Student: The target is a JAB domain-containing protein from Ignisphaera, with this sequence: MFIGIGKVEEGVYSVEYVNECRNIALEPLSRFVADPQCILDTYRLAEERGKERTTLIHSHPAPPKPSSEDIKGMRLWRVPWIIVNSYSGEYKAWIIHNESLEEVYIEFIQ

The starting design is a 63-residue minibinder: MSFRVRVPPDARFDPDDVDDDELFRDFMDWVLSAPGSRLSRKVRGASPATQRAIFAAFKRLLR

Co-folded model of the target and the binder:
Amino acid sequence: MFIGIGKVEEGVYSVEYVNECRNIALEPLSRFVADPQCILDTYRLAEERGKERTTLIHSHPAPPKPSSEDIKGMRLWRVPWIIVNSYSGEYKAWIIHNESLEEVYIEFIQ
Amino acid sequence: MSFRVRVPPDARFDPDDVDDDELFRDFMDWVLSAPGSRLSRKVRGASPATQRAIFAAFKRLLR
């Protein structure tokens, strides 16, 4: 999982850099568990540098849609989640809006 | 390279709009799902008062 850091202004989440938090699941071939300590440390460092939480980037060997486990994480970390199909590289961004999963779109900045 | 994501304005999350006990349960479920984490071990060995203090620090980061 990669933690996106940058700026949030008027509903626009601008990602400036990412930090990797590795899978620490006991069964890493069948489960993904990002290290909670890594996520909190990333956010504390970002705050010290005057930066904001923007996105979470997660890959799995499946279509680019949140799993049931991803949705549990999204209820806690209510930022845009970018889900990547690890086989194809296809990606989509998602939010929880009005208690429902909603697709949102990524814009690349030159 | 950088990128951005545009989110509907009414999708903004405020942790103060959620029941504190509900958010605490979600936090505990998340932390305890990662038994190999230093944070999980700290939370599991802590008193209820210390767990709430760790949760309060977490909640501040959601703003």
């Amino acid at each position: 999982m990669f933690i996106g850091i940058g700026k949030v202004e008027e509903g626009v989440y601008s990602v400036e850099y990412v930090n990797e938090c590795r899978n620490i699941a006991l069964e890493p071939l069948s489960r993904f568990v990002a290290d909670p300590q890594c996520i909190l440390d990333t956010y504390r460092l970002a705050e010290e540098r005057g930066k904001e939480r923007t996105t979470l980037i997660h890959s799995h060997p499946a279509p680019p849609k949140p799993s049931s486990e991803d949705i549990k994480g999204m209820r806690l970390w209510r930022v845009p989640w970018i889900i990547v199909n690890s086989y194809s590289g296809e990606y989509k961004a998602w939010i929880i809006h009005n208690e429902s999963l909603e697709e949102v779109y990524i814009e690349f900045i030159q | 390279m950088s990128f951005r994501v545009r989110v509907p304005p009414d999708a903004r999350f405020d942790p103060d709009d959620v029941d504190d006990d509900e958010l605490f349960r979600d936090f505990m479920d998340w932390v305890l799902s990662a038994p190999g984490s230093r944070l999980s071990r700290k939370v599991r060995g802590a008193s209820p008062a210390t767990q709430r203090a760790i949760f309060a620090a977490f909640k501040r980061l959601l703003r």

Where do they meet?

Tutor: The binder's first strand pairs with the target's backbone around Tyr13, Val15 and Glu107. Its helices cover the target's Pro36, Leu40, Leu76 and Trp77. All structures and binding changes here are a computer model's predictions, not observations.

Student: What happens on changing the binder's phenylalanine 3 to lysine?

Tutor: Phe3 lies in the strand, against the target's Val15, Ile82, Ile106 and Phe108. Predicted binding is about unchanged, so the starting design remains the template, the best so far, on which each mutant is built. Lysine keeps only the Phe108 packing and a backbone hydrogen bond to Val15, suggesting that the ring is dispensable.

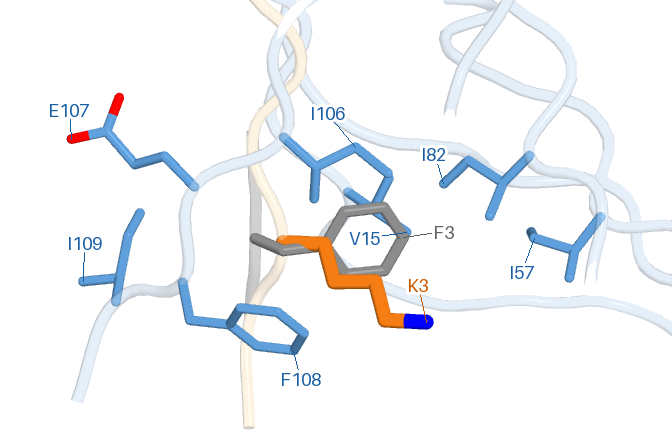
Phenylalanine 3 to lysine near Val15 and Phe108, with the old side chain gray, the new orange and target residues blue. Only one of the repeated predictions is pictured each time, with dashes for its possible hydrogen bonds; the text follows the consensus of the predictions, so the two can differ.

Student: What about leucine 61 to alanine with leucine 62 to phenylalanine?

Tutor: In the third helix, Leu61 rests on the target's Arg44 and Leu62 on Trp77; both hydrogen-bond to Arg53 through backbone. The mutant underperforms in silico and is dropped. Phe62 adds packing against Arg53 and Leu76, but Ala61 hardly reaches the target. Alanine may be too small or phenylalanine too bulky; the pair cannot tell us which.

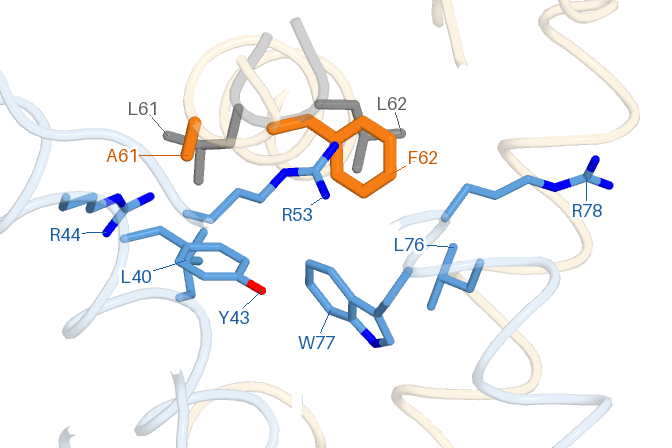
Leucine 61 to alanine and leucine 62 to phenylalanine, near Arg44, Arg53 and Trp77.

Student: And aspartate 10 to leucine?

Tutor: This loop aspartate hydrogen-bonds to the target's His97. The prediction holds level, and the template stays. Leucine leans on His97 without that bond, while the binder's Arg12 gains a salt bridge to Glu52, possibly compensating.

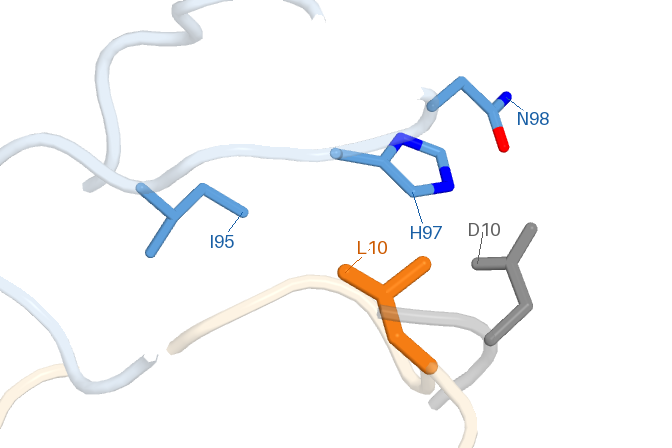
Aspartate 10 to leucine beside His97.

Student: How does leucine 61 to valine fare?

Tutor: It replaces the side chain lying on the target's Arg44, with no predicted gain or loss, so Leu61 stays. Valine keeps the Arg53 bond and settles against Leu40 and Tyr43, apparently an adequate nonpolar substitute.

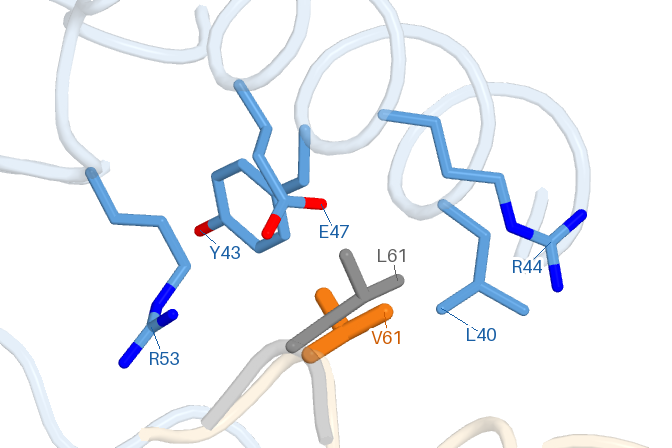
Leucine 61 to valine near Leu40, Tyr43 and Arg44.

Student: What about phenylalanine 58 to valine?

Tutor: Phe58, also in the third helix, contacts the target's Leu76 and Trp77. The mutant ties in silico and is not kept. Valine touches Leu40 and Trp77 while the binder's Leu62 takes over Leu76, so neighbours may share the job of covering this patch.

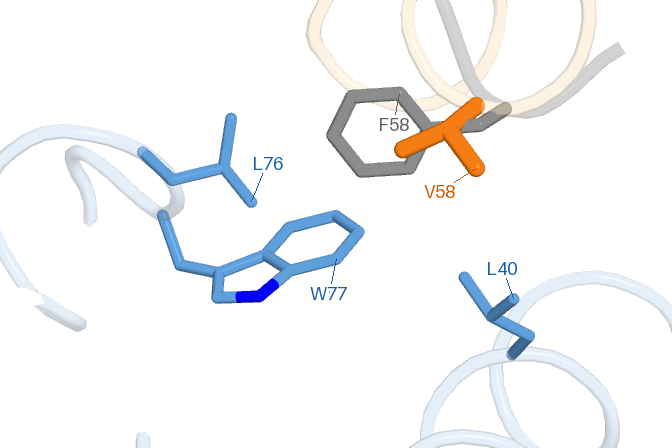
Phenylalanine 58 to valine among Leu40, Leu76 and Trp77.

Student: Suppose we combine serine 37 to arginine and leucine 39 to valine.

Tutor: The loop's Ser37 hydrogen-bonds to the target's Asp35 and touches Pro36; Leu39, in the second helix, covers Pro36, Gln37 and Leu40. The combination is predicted to bind more weakly and is discarded. Arginine moves to Ile24, and valine retains Gln37 and Leu40, adding a backbone bond to Gln37. Losing Asp35 and Pro36 plausibly hurts, though neither mutation can be blamed alone.

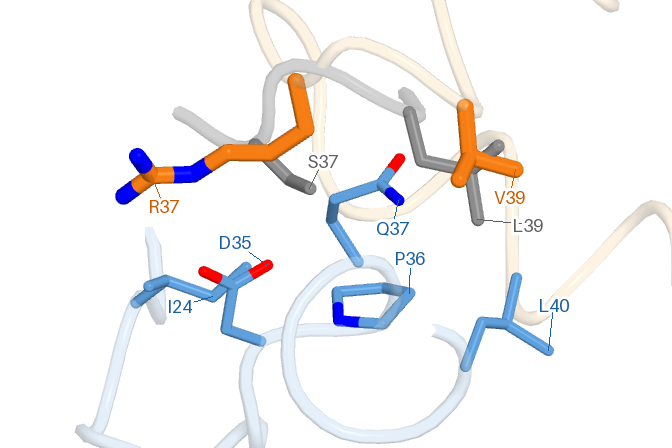
Serine 37 to arginine and leucine 39 to valine around Asp35, Pro36 and Gln37.

Student: And arginine 4 to asparagine?

Tutor: From the strand, Arg4 lies across the target's Val12, Ser14 and Ile109, making a salt bridge and backbone bond with Glu107. Computed binding is similar, leaving the template in place. Asparagine keeps the backbone bond and trades the bridge for a hydrogen bond to Ser14, so the charge seems optional.

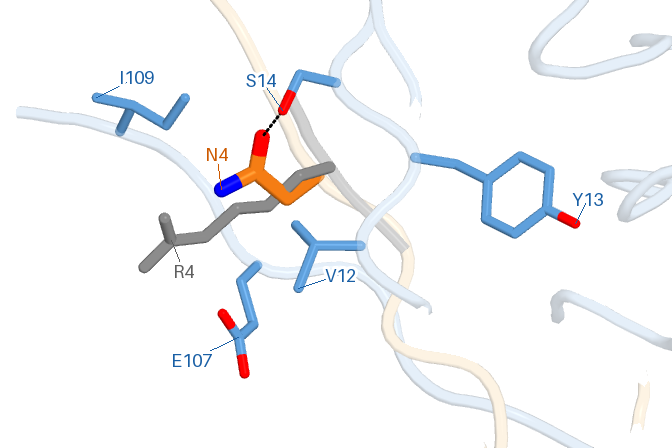
Arginine 4 to asparagine near Ser14 and Glu107.

Student: What of leucine 23 to tyrosine with arginine 63 to glutamine?

Tutor: Leu23, in the first helix, only grazes the target's Leu76, as the terminal Arg63 does Arg53. This mutant outperforms in silico and becomes the template. Tyrosine packs against Leu76 and hydrogen-bonds to its backbone, while Gln63 remains peripheral. A ring tipped with a hydroxyl is the likelier explanation, but the mutations come together, and the binder's Trp30 also shifts its contacts.

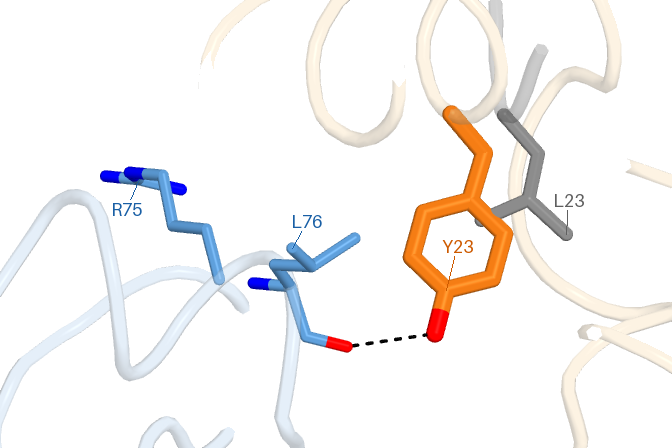
Leucine 23 to tyrosine beside Arg75 and Leu76.

Student: What does phenylalanine 3 to proline do?

Tutor: Phe3 still sits on the target's Val15, Ile82, Ile106 and Phe108. The result is a predicted loss, so phenylalanine stays. Proline gives up Ile106, but so does lysine without penalty, and the Val15 backbone bond survives. These contacts leave the loss unexplained.

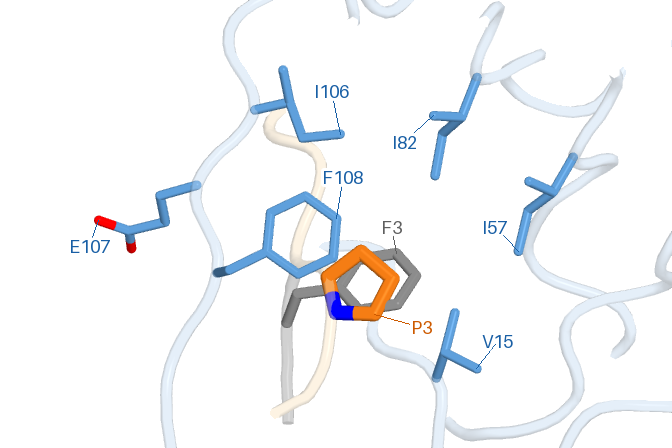
Phenylalanine 3 to proline near Val15, Ile82 and Ile106.

Student: And arginine 4 to glutamine?

Tutor: In this template, Arg4 touches the target's Val12, Ser14 and Ile109 and bonds to Glu107's backbone, without a salt bridge. The mutation is neutral in silico and is not adopted. Glutamine preserves all those contacts, which evidently need no positive charge.

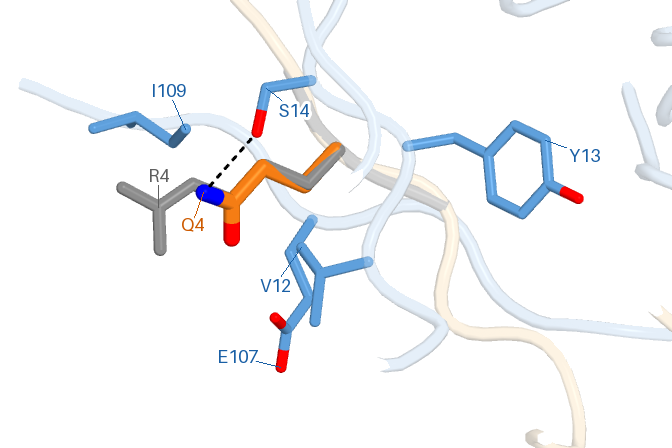
Arginine 4 to glutamine near Val12, Ser14 and Ile109.

Student: How about serine 2 to valine?

Tutor: Ser2, just before the strand, pairs with the target's Ile109 backbone to backbone. Predicted binding holds steady, and serine remains. Valine makes the same bond, presumably because the side chain takes no part.

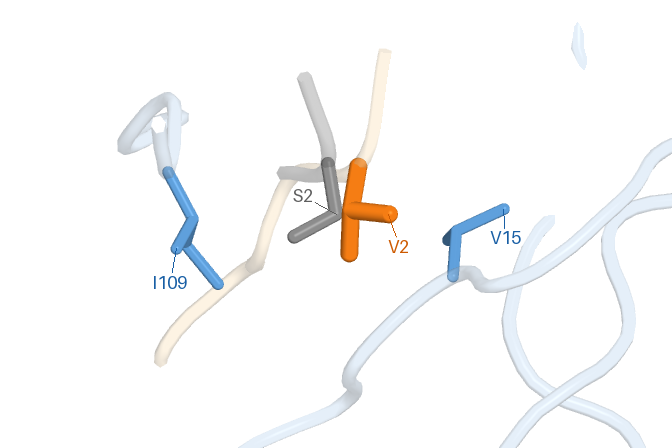
Serine 2 to valine beside Ile109.

Student: And valine 18 to isoleucine?

Tutor: This loop valine just brushes the target's Arg78. The mutant matches the template in silico without replacing it. The longer isoleucine reaches Arg78, but the binder's Arg6 loses its salt bridge to Glu107, perhaps cancelling any benefit.

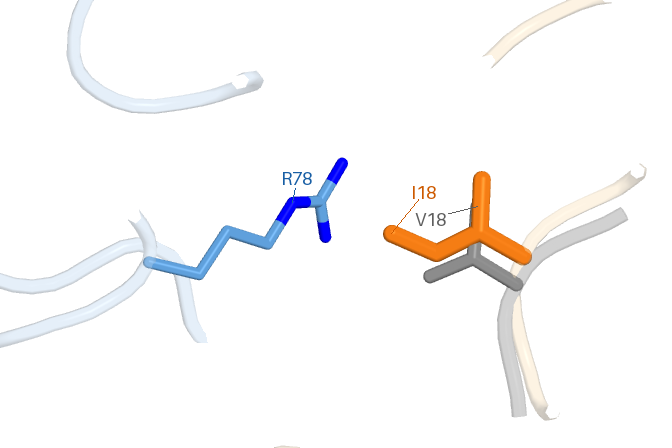
Valine 18 to isoleucine beside Arg78.

Student: What about tryptophan 30 to glutamine?

Tutor: Trp30, in the first helix, spans the target's Val33, Ala34, Pro36, Gly73, Leu76 and Trp77, and hydrogen-bonds to Ala34's backbone. The mutation is predicted to boost binding, giving a new template. Glutamine touches a smaller area, at Lys72, Gly73 and Leu76. Lost contacts cannot readily explain a gain; perhaps a slimmer, polar side chain lets the helix sit more comfortably.

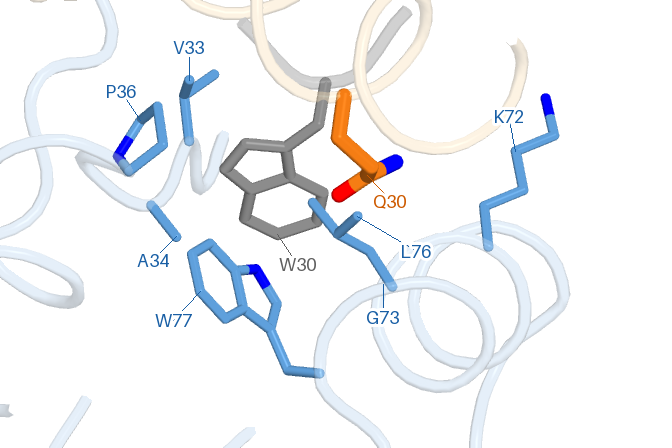
Tryptophan 30 to glutamine near Lys72, Gly73 and Leu76.

Student: Suppose we pair methionine 1 to glutamine with phenylalanine 3 to proline.

Tutor: Met1 rests on the target's Phe108, and Phe3 occupies its usual nonpolar patch. The pair leaves predicted binding about the same and is set aside. Gln1 makes scant contact, and proline loses Ile106 and the Val15 backbone bond. The binder's Val5 picks up Ile82, Ala93 and Ile106, which may compensate.

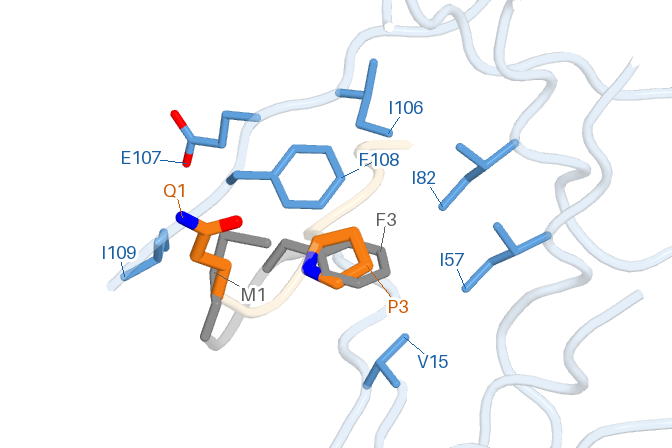
Methionine 1 to glutamine and phenylalanine 3 to proline near Ile82, Ile106 and Phe108.

Student: And phenylalanine 3 to proline with aspartate 26 to leucine?

Tutor: Phe3 is as before; Asp26, in the first helix, forms a salt bridge with the target's Arg75. There is no clear predicted change, so neither is kept. Leucine exchanges the bridge for packing on Arg75 and Leu76, possibly an even trade, and the binder's Val5 again covers for Pro3.

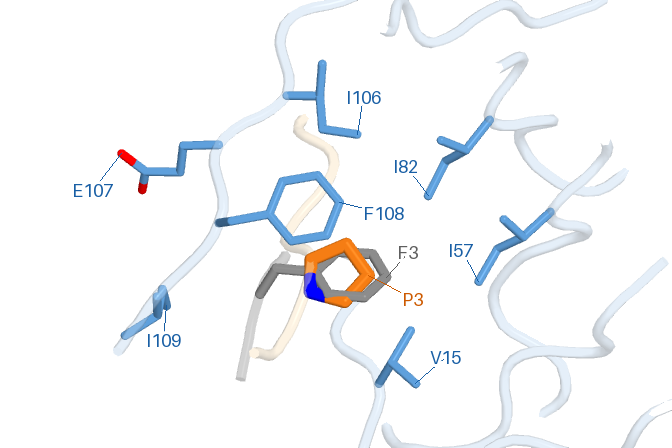
Phenylalanine 3 to proline near Val15, Ile82 and Phe108.

Student: What about phenylalanine 3 to proline alone, on this template?

Tutor: It removes the same ring from the target's Val15, Ile82, Ile106 and Phe108. The mutant performs comparably in silico, and the template stands. Proline keeps the Val15 backbone bond, and the binder's Val5 reaches Ala93 and Ile106. Val5 does not gain those in the Trp30 background, which might explain proline's predicted cost there.

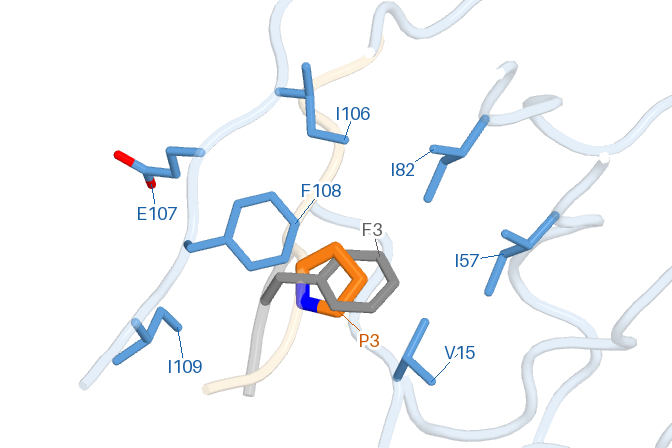
Phenylalanine 3 to proline among Val15, Ile82 and Ile106.

Student: And methionine 1 to glutamine alone?

Tutor: Met1's only partner is the target's Phe108. Predicted binding is essentially unaffected, so methionine stays. Glutamine scarcely meets the ring, suggesting that this terminal contact matters little.

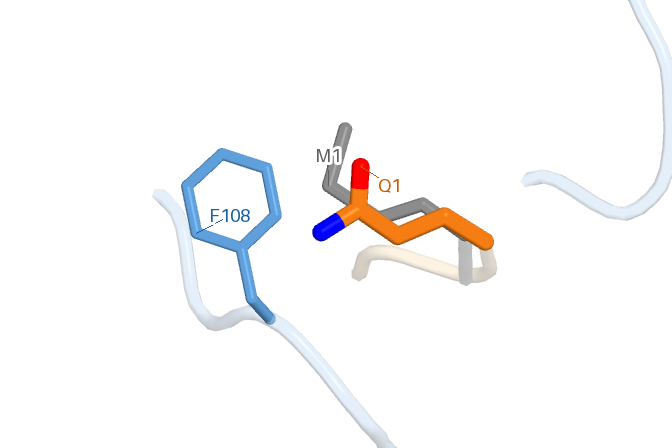
Methionine 1 to glutamine beside Phe108.

Student: Which design is best overall?

Tutor: The one carrying leucine 23 to tyrosine, tryptophan 30 to glutamine and arginine 63 to glutamine. It shows a large predicted gain over the start, with a confidently modelled interface: MSFRVRVPPDARFDPDDVDDDEYFRDFMDQVLSAPGSRLSRKVRGASPATQRAIFAAFKRLLQ

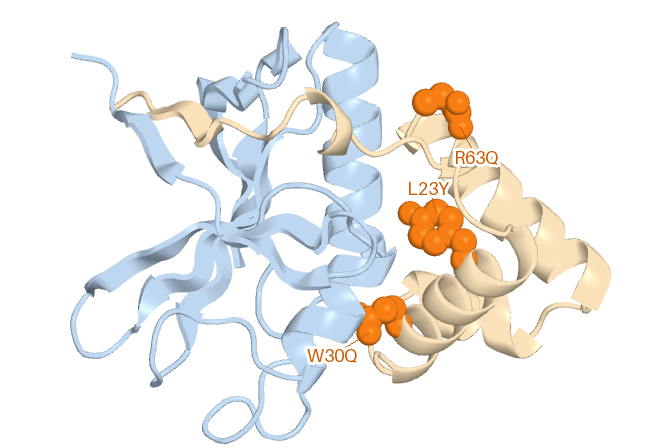
The final complex, target pale blue and binder pale orange, with side chains that differ from the start as orange spheres.

Student: So what does this target want from a binder?

Tutor: The predictions favor a strand, around binder positions 2 to 7, that pairs with the target's backbone. Side chains at 1 to 4 are fairly forgiving, though proline at 3 is risky.

On the first helix, they favor glutamine over tryptophan at 30, facing the target's Lys72 and Gly73, and probably tyrosine at 23, bonding to Leu76's backbone. Nonpolar side chains at binder positions 58, 61 and 62 cover the target's Leu40, Tyr43, Leu76 and Trp77, with valine sufficient at 58 or 61. The binder's Ser37 and Leu39 appear worth keeping around the target's Asp35 and Pro36.

Avoid arginine at 37 with valine at 39, and alanine at 61 with phenylalanine at 62. Do not assume that bulk helps, since the only single mutation with a predicted gain makes a side chain smaller.